Tuning a minibinder against a Rhizobium DUF982 protein

The target is an 80-residue DUF982 domain-containing protein from an unclassified Rhizobium, and the sequence used here may be just one domain of it. Its binding site is mostly helical, with a short piece of strand and nearby loops, including the N-terminus.

Target sequence: MPIEKWQSPIKISTGNRSSETIGSPFEAVIYLTDSWPERSSVSFIEARNACRGALAGRIDPEVARAKFLAAVQAAKMQVN

Starting binder, 92 residues: PLSVDELLEKLEKAESVEIEEKPNLLAVLARLEDSETGRVLVVILRLRLDEKTGEITASVSWFIASDEGDEEEGEMEISEEEFNELVKAVLQ

Predicted structure:
């Protein structure tokens, strides 16, 4: 099955003024891998696991979105 | 851990493929299910350009997902040639 996109993308800004729009579990896994400040937190691990599960077809993509958003908020990134 | 050669063999059988392209990143997602175990292998290929240095890096990561959430995973830096070979296998 093709990778599903989220109904509502998440726009993230960091303190470096970069902004990213993350619209799917695939984009989220890339962001978690390349741009995350702390990879040992519970929220990071839960988000990565949920997004990975969505890529594997085991988890509802909207559940993965909720976990990713929670991790973004826990990391104190600005969400638009 | 899976080697590049093992990944090449597995990716010839990829069941679904997604490509994400951003200004300094090309990412390719492939997945395939092991029919004997029902486990799903997900492979992510990335080619990234560092705008400041002009350096190009390539990597492959993979994980195996099951109903119980158990995972095997790996990640390694690869050459651009290896990246091209893996992408070619995925897109066959």
């Amino acid at each position: 099955m093709p990778i599903e996109k989220w109904q509502s993308p998440i726009k993230i800004s960091t303190g470096n003024r970069s902004s990213e729009t993350i619209g799917s579990p695939f984009e989220a896994v890339i962001y978690l891998t390349d741009s995350w400040p702390e990879r040992s937190s519970v929220s990071f691990i839960e988000a990565r696991n949920a997004c990975r599960g969505a890529l594997a077809g085991r988890i509802d993509p909207e559940v993965a979105r909720a976990k990713f958003l929670a991790a973004v908020q826990a990391a104190k990134m600005q969400v638009n | 851990p899976l080697s590049v050669d093992e990944l090449l063999e597995k990716l010839e059988k990829a069941e679904s493929v997604e490509i994400e392209e951003k200004p300094n990143l090309l990412a390719v997602l492939a997945r395939l299910e092991d029919s004997e175990t029902g486990r799903v292998l997900v492979v992510i290929l990335r080619l990234r350009l560092d705008e400041k240095t002009g350096e190009i890096t390539a990597s492959v990561s993979w994980f195996i997902a099951s109903d119980e959430g158990d995972e095997e995973e790996g990640e390694m830096e690869i050459s651009e040639e290896e990246f091209n070979e893996l992408v070619k296998a995925v897109l066959q």

The binder lays a sheet of strands across the site. It meets hydrophobic target residues such as I3, F26, I30, L55 and A56, along with the charged E27, D34, R52 and R58. All structures here are models, and every effect on binding is computed from them, not measured.

Each mutant is compared with the working design, the best one up to that point. Swaps always refer to binder residues.

What does D67E, a slightly longer acid in a binder loop, do? Result: predicted affinity holds steady. Aspartate and glutamate both only graze the target's R58, so the extra reach seems to add nothing.

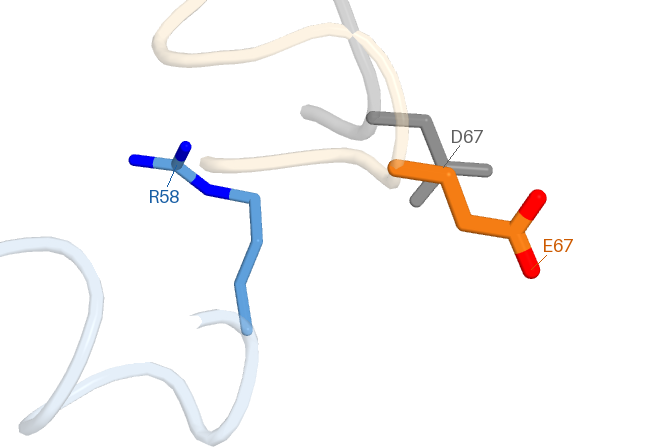
D67E beside target R58, with the old side chain in gray, the new one in orange and target residues in blue. Only one of the repeated predictions is pictured each time, with dashes for its possible hydrogen bonds; a bond that most other predictions lack is treated as absent in the text.

How does E18K, a charge reversal on the first strand, fare? Result: computed binding is about the same. The glutamate rests against the target's I3, whereas the lysine rests against F26. Both have a carbon stem to offer a hydrophobic neighbor, which may explain why the charge matters little.

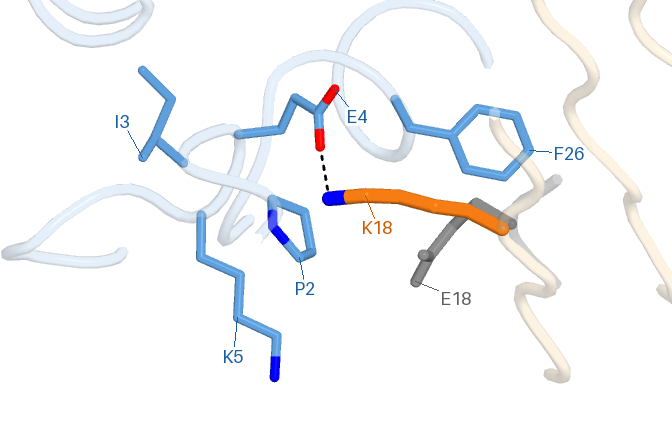
E18K with target P2, I3, E4, K5 and F26.

What comes of A65T on the fourth strand? Result: no real change in predicted affinity. Threonine keeps alanine's contact with target R58 and adds a hydrogen bond to it, while binder R46 loses touch with target T33. A new hydrogen bond need not pay, since polar groups give up bonds to water to make it.

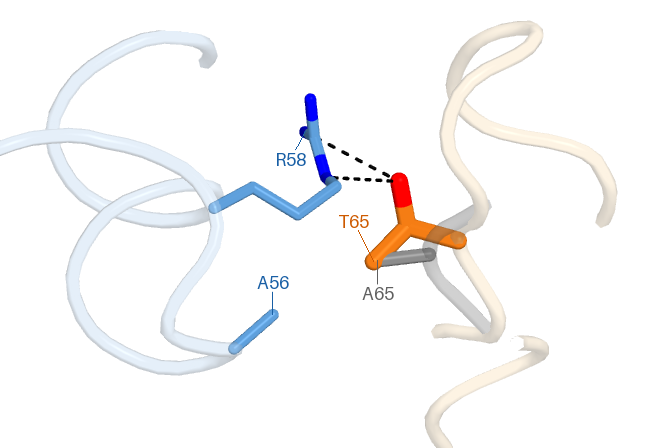
A65T with target A56 and R58.

What about A27I + R31I, both on the second strand? Result: predicted affinity falls. I27 reaches target I30 as well as F26, but binder L25 loses I30 and binder L29 loses L55. Position 31 meets the target only lightly either way. The larger residue at 27 may disturb its neighbors, though the two swaps can't be separated here.

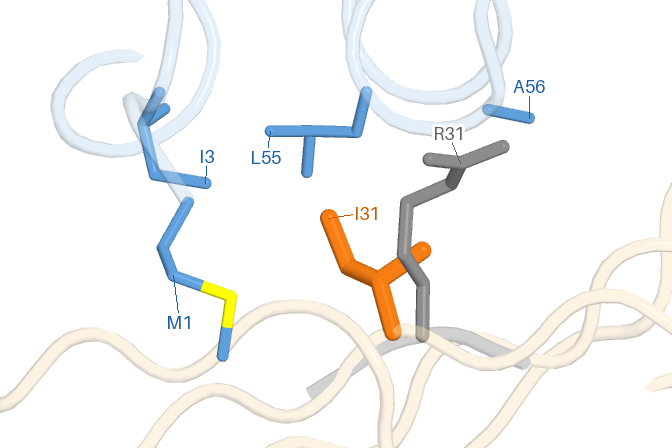
R31I with target M1, I3, L55 and A56.

What happens with E20L on the first strand? Result: computed binding goes up, and this mutant becomes the working design. Binder E20 lies against target F26 and E27, placing two negative charges close together. Leucine keeps both contacts, and binder R46 now also meets target I30. The likely benefit is relief of the repulsion, along with a more hydrophobic partner for the F26 ring.

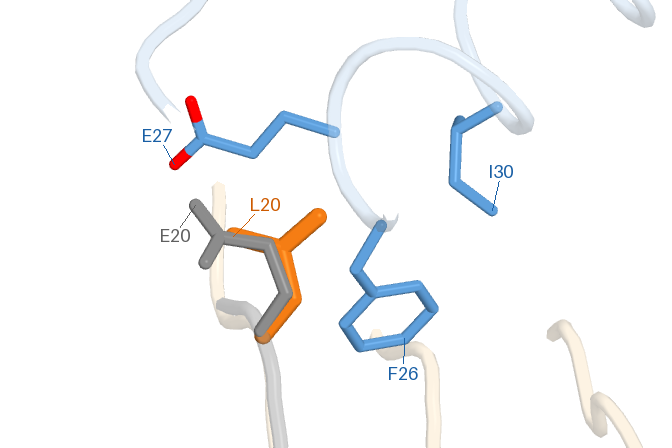
E20L with target F26, E27 and I30.

How does E18Q + V40Y compare? Result: computed binding goes down. Q18 keeps the glutamate's contacts with target I3 and F26, but Y40 only skims A56, where valine sat snugly. Target R58 also loses a backbone hydrogen bond from binder G38 and a salt bridge with binder D67. That pattern points toward the bulky tyrosine, without proving it responsible.

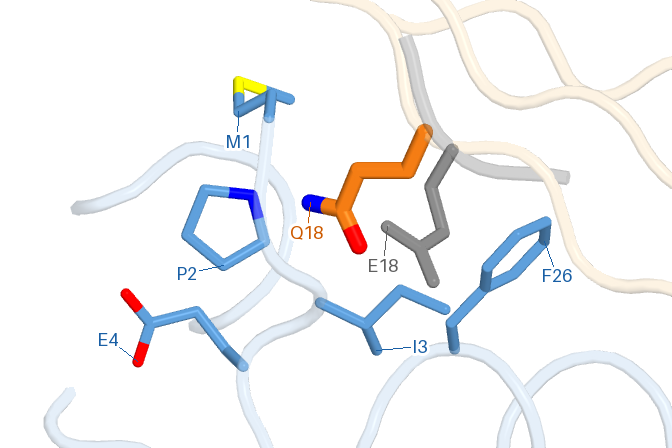
E18Q with target M1, P2, I3, E4 and F26.

What does A27W do on the second strand? Result: predicted affinity falls sharply. Tryptophan adds target I30 to alanine's contact with F26, yet binder R46 loses I30, binder R48 loses its packing against D34, and binder G38 loses its hydrogen bond to R58. The large ring probably props the sheet away from the target.

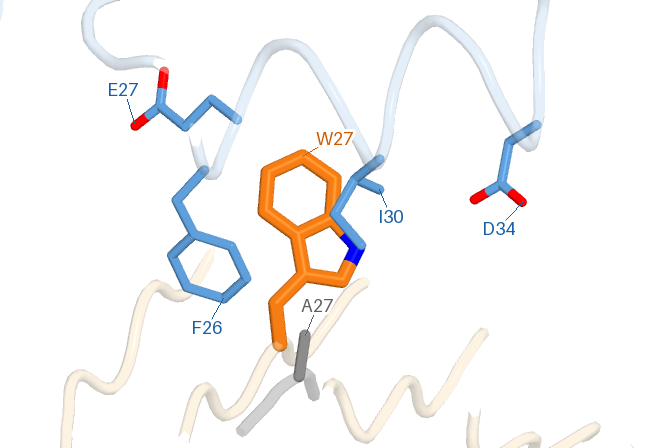
A27W with target F26, E27, I30 and D34.

Does the loop swap S66G change anything? Result: computed binding stays level. Serine and glycine each just brush target R58, suggesting that the hydroxyl contributes little.

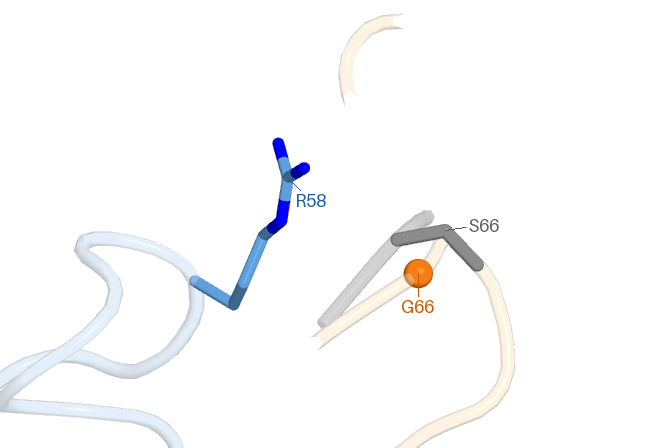
S66G beside target R58.

What is the effect of M76E on the fifth strand? Result: predicted affinity is essentially unchanged. Neither side chain makes a consistent contact with the target. A hydrogen bond appears elsewhere, between binder K22 and the backbone of target T21, with no evident benefit.

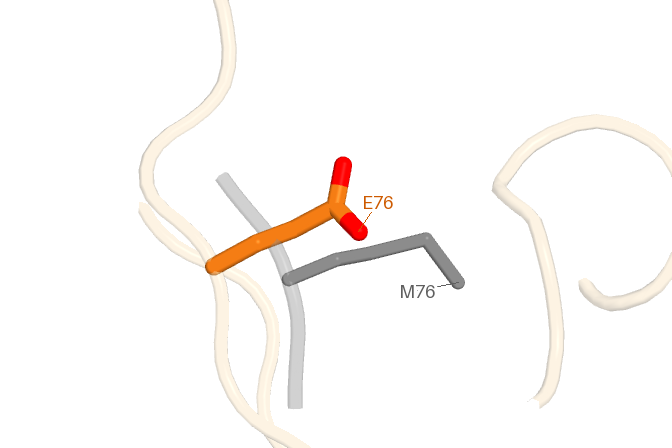
M76E, with no target residue close enough to be drawn.

Where does A27K + R31Y lead? Result: computed binding goes down steeply. The binder shifts on the target. K27 leaves target F26 for I30 and a salt bridge with D34, while Y31 lacks the arginine's hydrogen bond to the L55 backbone and its contact with A56. Binder L29 comes away from target I3 and L55. Either swap could contribute, but a long residue at 27 fits the crowding inferred for tryptophan.

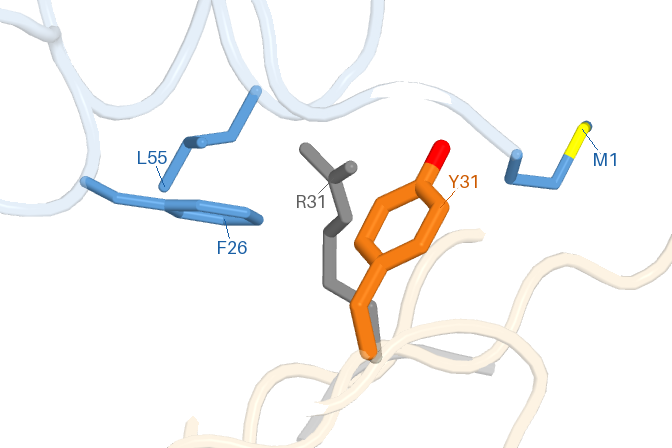
R31Y with target M1, F26 and L55, the old binder laid onto the new pose.

How does A65M + E75N fare, on the fourth and fifth strands? Result: predicted affinity rises, and both swaps join L20 in the working design. A65 makes only glancing contact with target A56 and R58, whereas M65 settles against R52, G53, A56 and R58. Flexible methionine suits a surface made of small residues and arginine stems. N75 just reaches target T33, and binder E73 gains a salt bridge with target R48. Methionine looks the likelier contributor, but neither swap is tested alone.

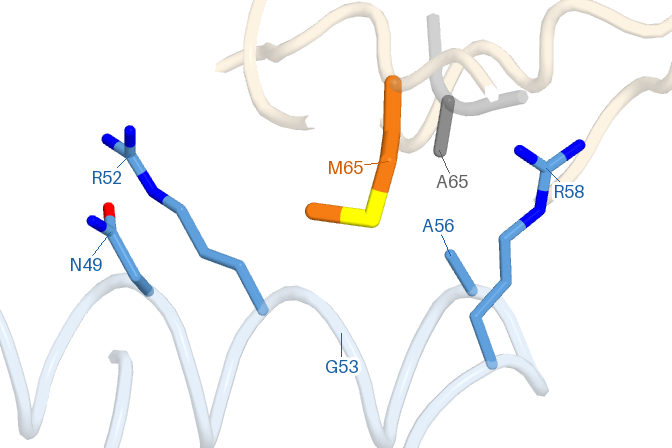
A65M with target N49, R52, G53, A56 and R58.

What about R31Q by itself? Result: computed binding hardly moves. Glutamine preserves the hydrogen bond to the backbone of target L55, although both it and binder V40 lose their packing against A56. The positive charge appears dispensable.

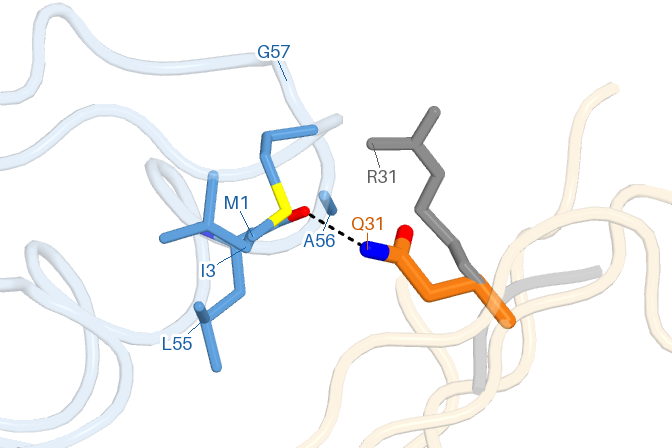
R31Q with target M1, I3, L55, A56 and G57.

What follows from S16T + F63D, on the first and fourth strands? Result: predicted affinity falls. Position 16 gives up only a faint contact with target M1. F63 lies against target R52, and D63 replaces that packing with a salt bridge, while binder D70 loses its own bridge to R52 and binder M65 loses R58. An aromatic ring can cover an arginine as a short acid cannot, so F63D is the more plausible cause.

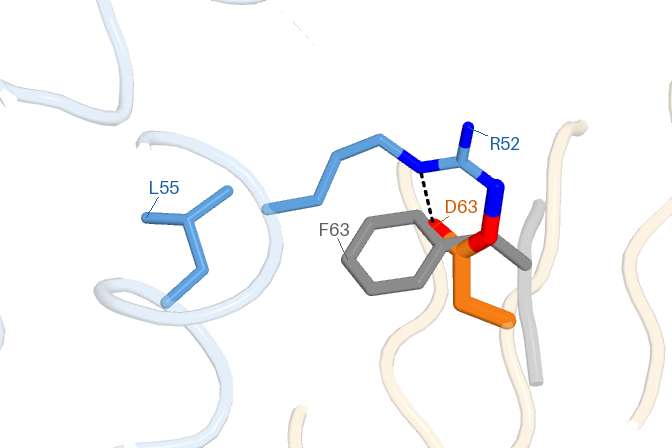
F63D with target R52 and L55.

How does E18D + E71K turn out? Result: computed binding is much as before. D18 keeps the hydrogen bond to the backbone of target I3 but no longer reaches F26. On the fifth strand, K71 makes a new hydrogen bond to target N49 while bringing positive charge near R52. These effects may cancel, or may each be small.

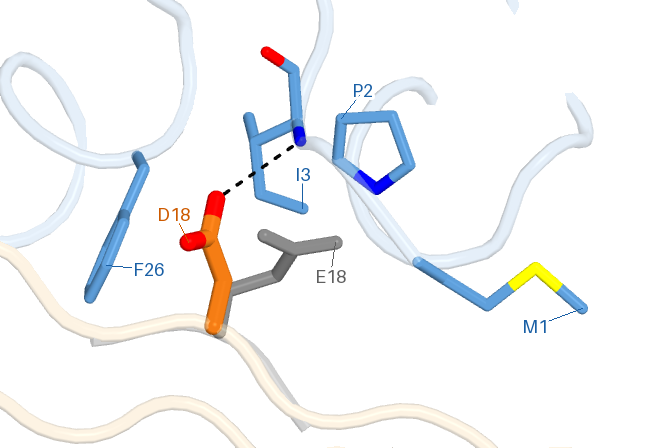
E18D with target M1, P2, I3 and F26.

What happens with I44T + M65A, on the third and fourth strands? Result: computed binding goes down. Back at alanine, position 65 loses target R52 and G53 and only grazes A56 and R58. The smaller, more polar T44 keeps target I30 but trades V29 for F26. The drop agrees with a useful role for methionine, though threonine may share the cost.

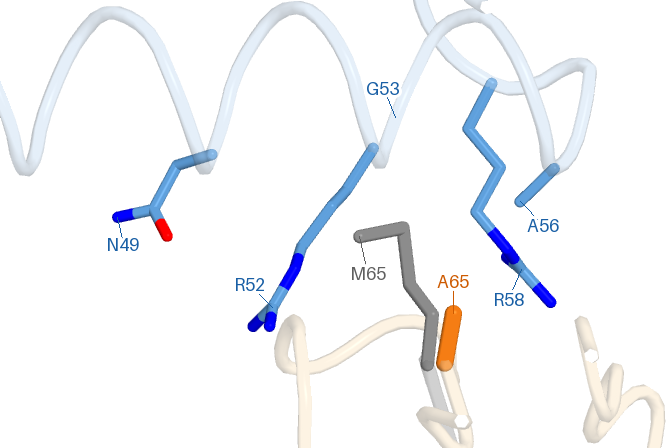
M65A with target N49, R52, G53, A56 and R58.

What does E18D + D70V do? Result: predicted affinity neither rises nor falls appreciably. This time D18 touches target F26 and loses its hold on I3. In the loop, valine removes the salt bridge from position 70 to target R52, and binder E73 loses its bridge to target R48. The contacts don't explain why these losses are tolerated.

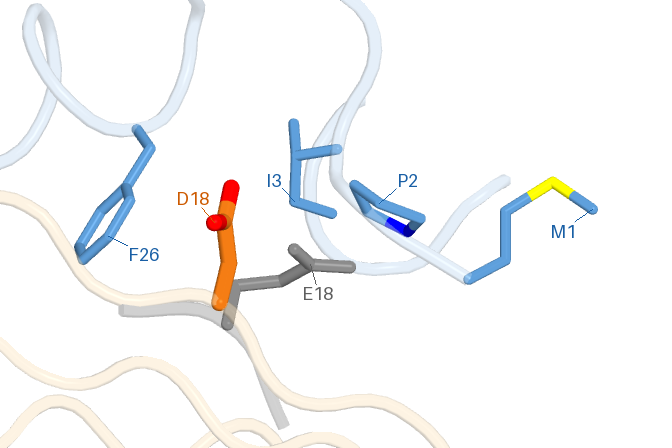
E18D, from the mutant that also carries D70V, with target M1, P2, I3 and F26.

How about A27S + R31E? Result: computed binding stays where it was. Serine, close to alanine in size, keeps the contact with target F26. E31 loses the hydrogen bond to the L55 backbone and only skims L55 and A56. Since position 31 tolerates even this charge reversal, size at 27 becomes the likelier problem in the earlier pairs at these positions.

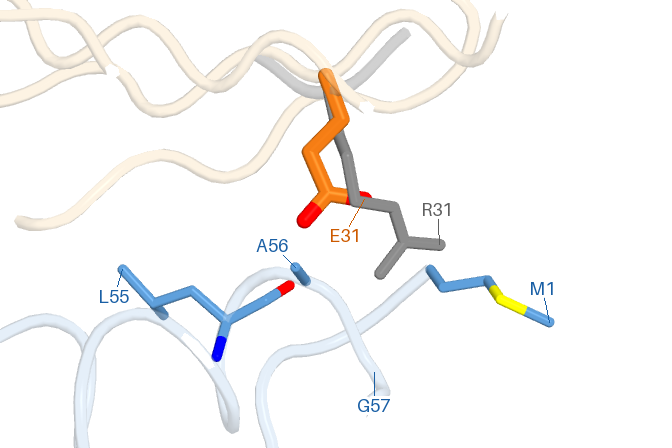
R31E with target M1, L55, A56 and G57.

What does D70V do alone? Result: predicted affinity shows no clear change. The salt bridge to target R52 again goes, as does the backbone hydrogen bond from binder S66 to target R58. Binder F63 and E73 still engage R52, which may make the aspartate redundant.

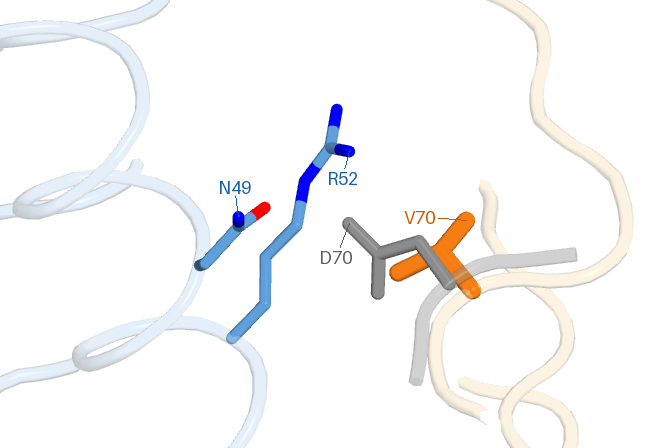
D70V with target N49 and R52.

What is the effect of R46K on the third strand? Result: computed binding remains about even. Lysine packs less against target D34 but keeps the salt bridge to it and the contact with I30. Either long, positive side chain seems to serve.

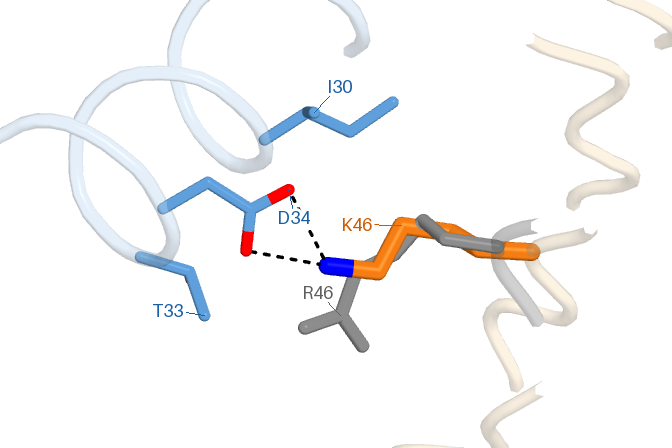
R46K with target I30, T33 and D34.

The best design overall carries E20L + A65M + E75N. Its predicted affinity is far above that of the starting binder, and its interface is modelled with confidence.

Final sequence: PLSVDELLEKLEKAESVEILEKPNLLAVLARLEDSETGRVLVVILRLRLDEKTGEITASVSWFIMSDEGDEEEGNMEISEEEFNELVKAVLQ

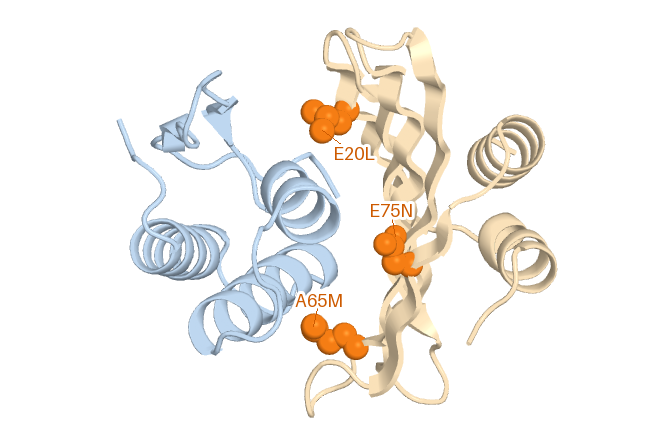
The final complex, with the target in pale blue, the binder in pale orange and side chains that differ from the start as orange spheres.

So what does this target want? The predictions favor a close-fitting, largely hydrophobic sheet over its F26, I30, L55 and A56, supplied by binder L20, L25, A27, L29, V40, V42 and I44. The clearest single-swap lessons are leucine in place of an acid at binder position 20, beside target E27, and a small residue at binder position 27, where alanine or serine fits. Around target R52, G53, A56 and R58, they favor broad nonpolar cover from binder F63 and M65, although that evidence comes from paired swaps.

Complementary charges complete the modelled interface: binder K22 faces target E27, binder R46 and R48 face D34, and binder D67, D70 and E73 face the target's arginines. Lysine works at binder position 46, the acid at 70 is expendable, and positions 18, 31, 66 and 76 each accept some change. The predictions argue most strongly against bulk at binder position 27 and, more tentatively, against a large ring at 40 or trading the ring at 63 for a salt bridge.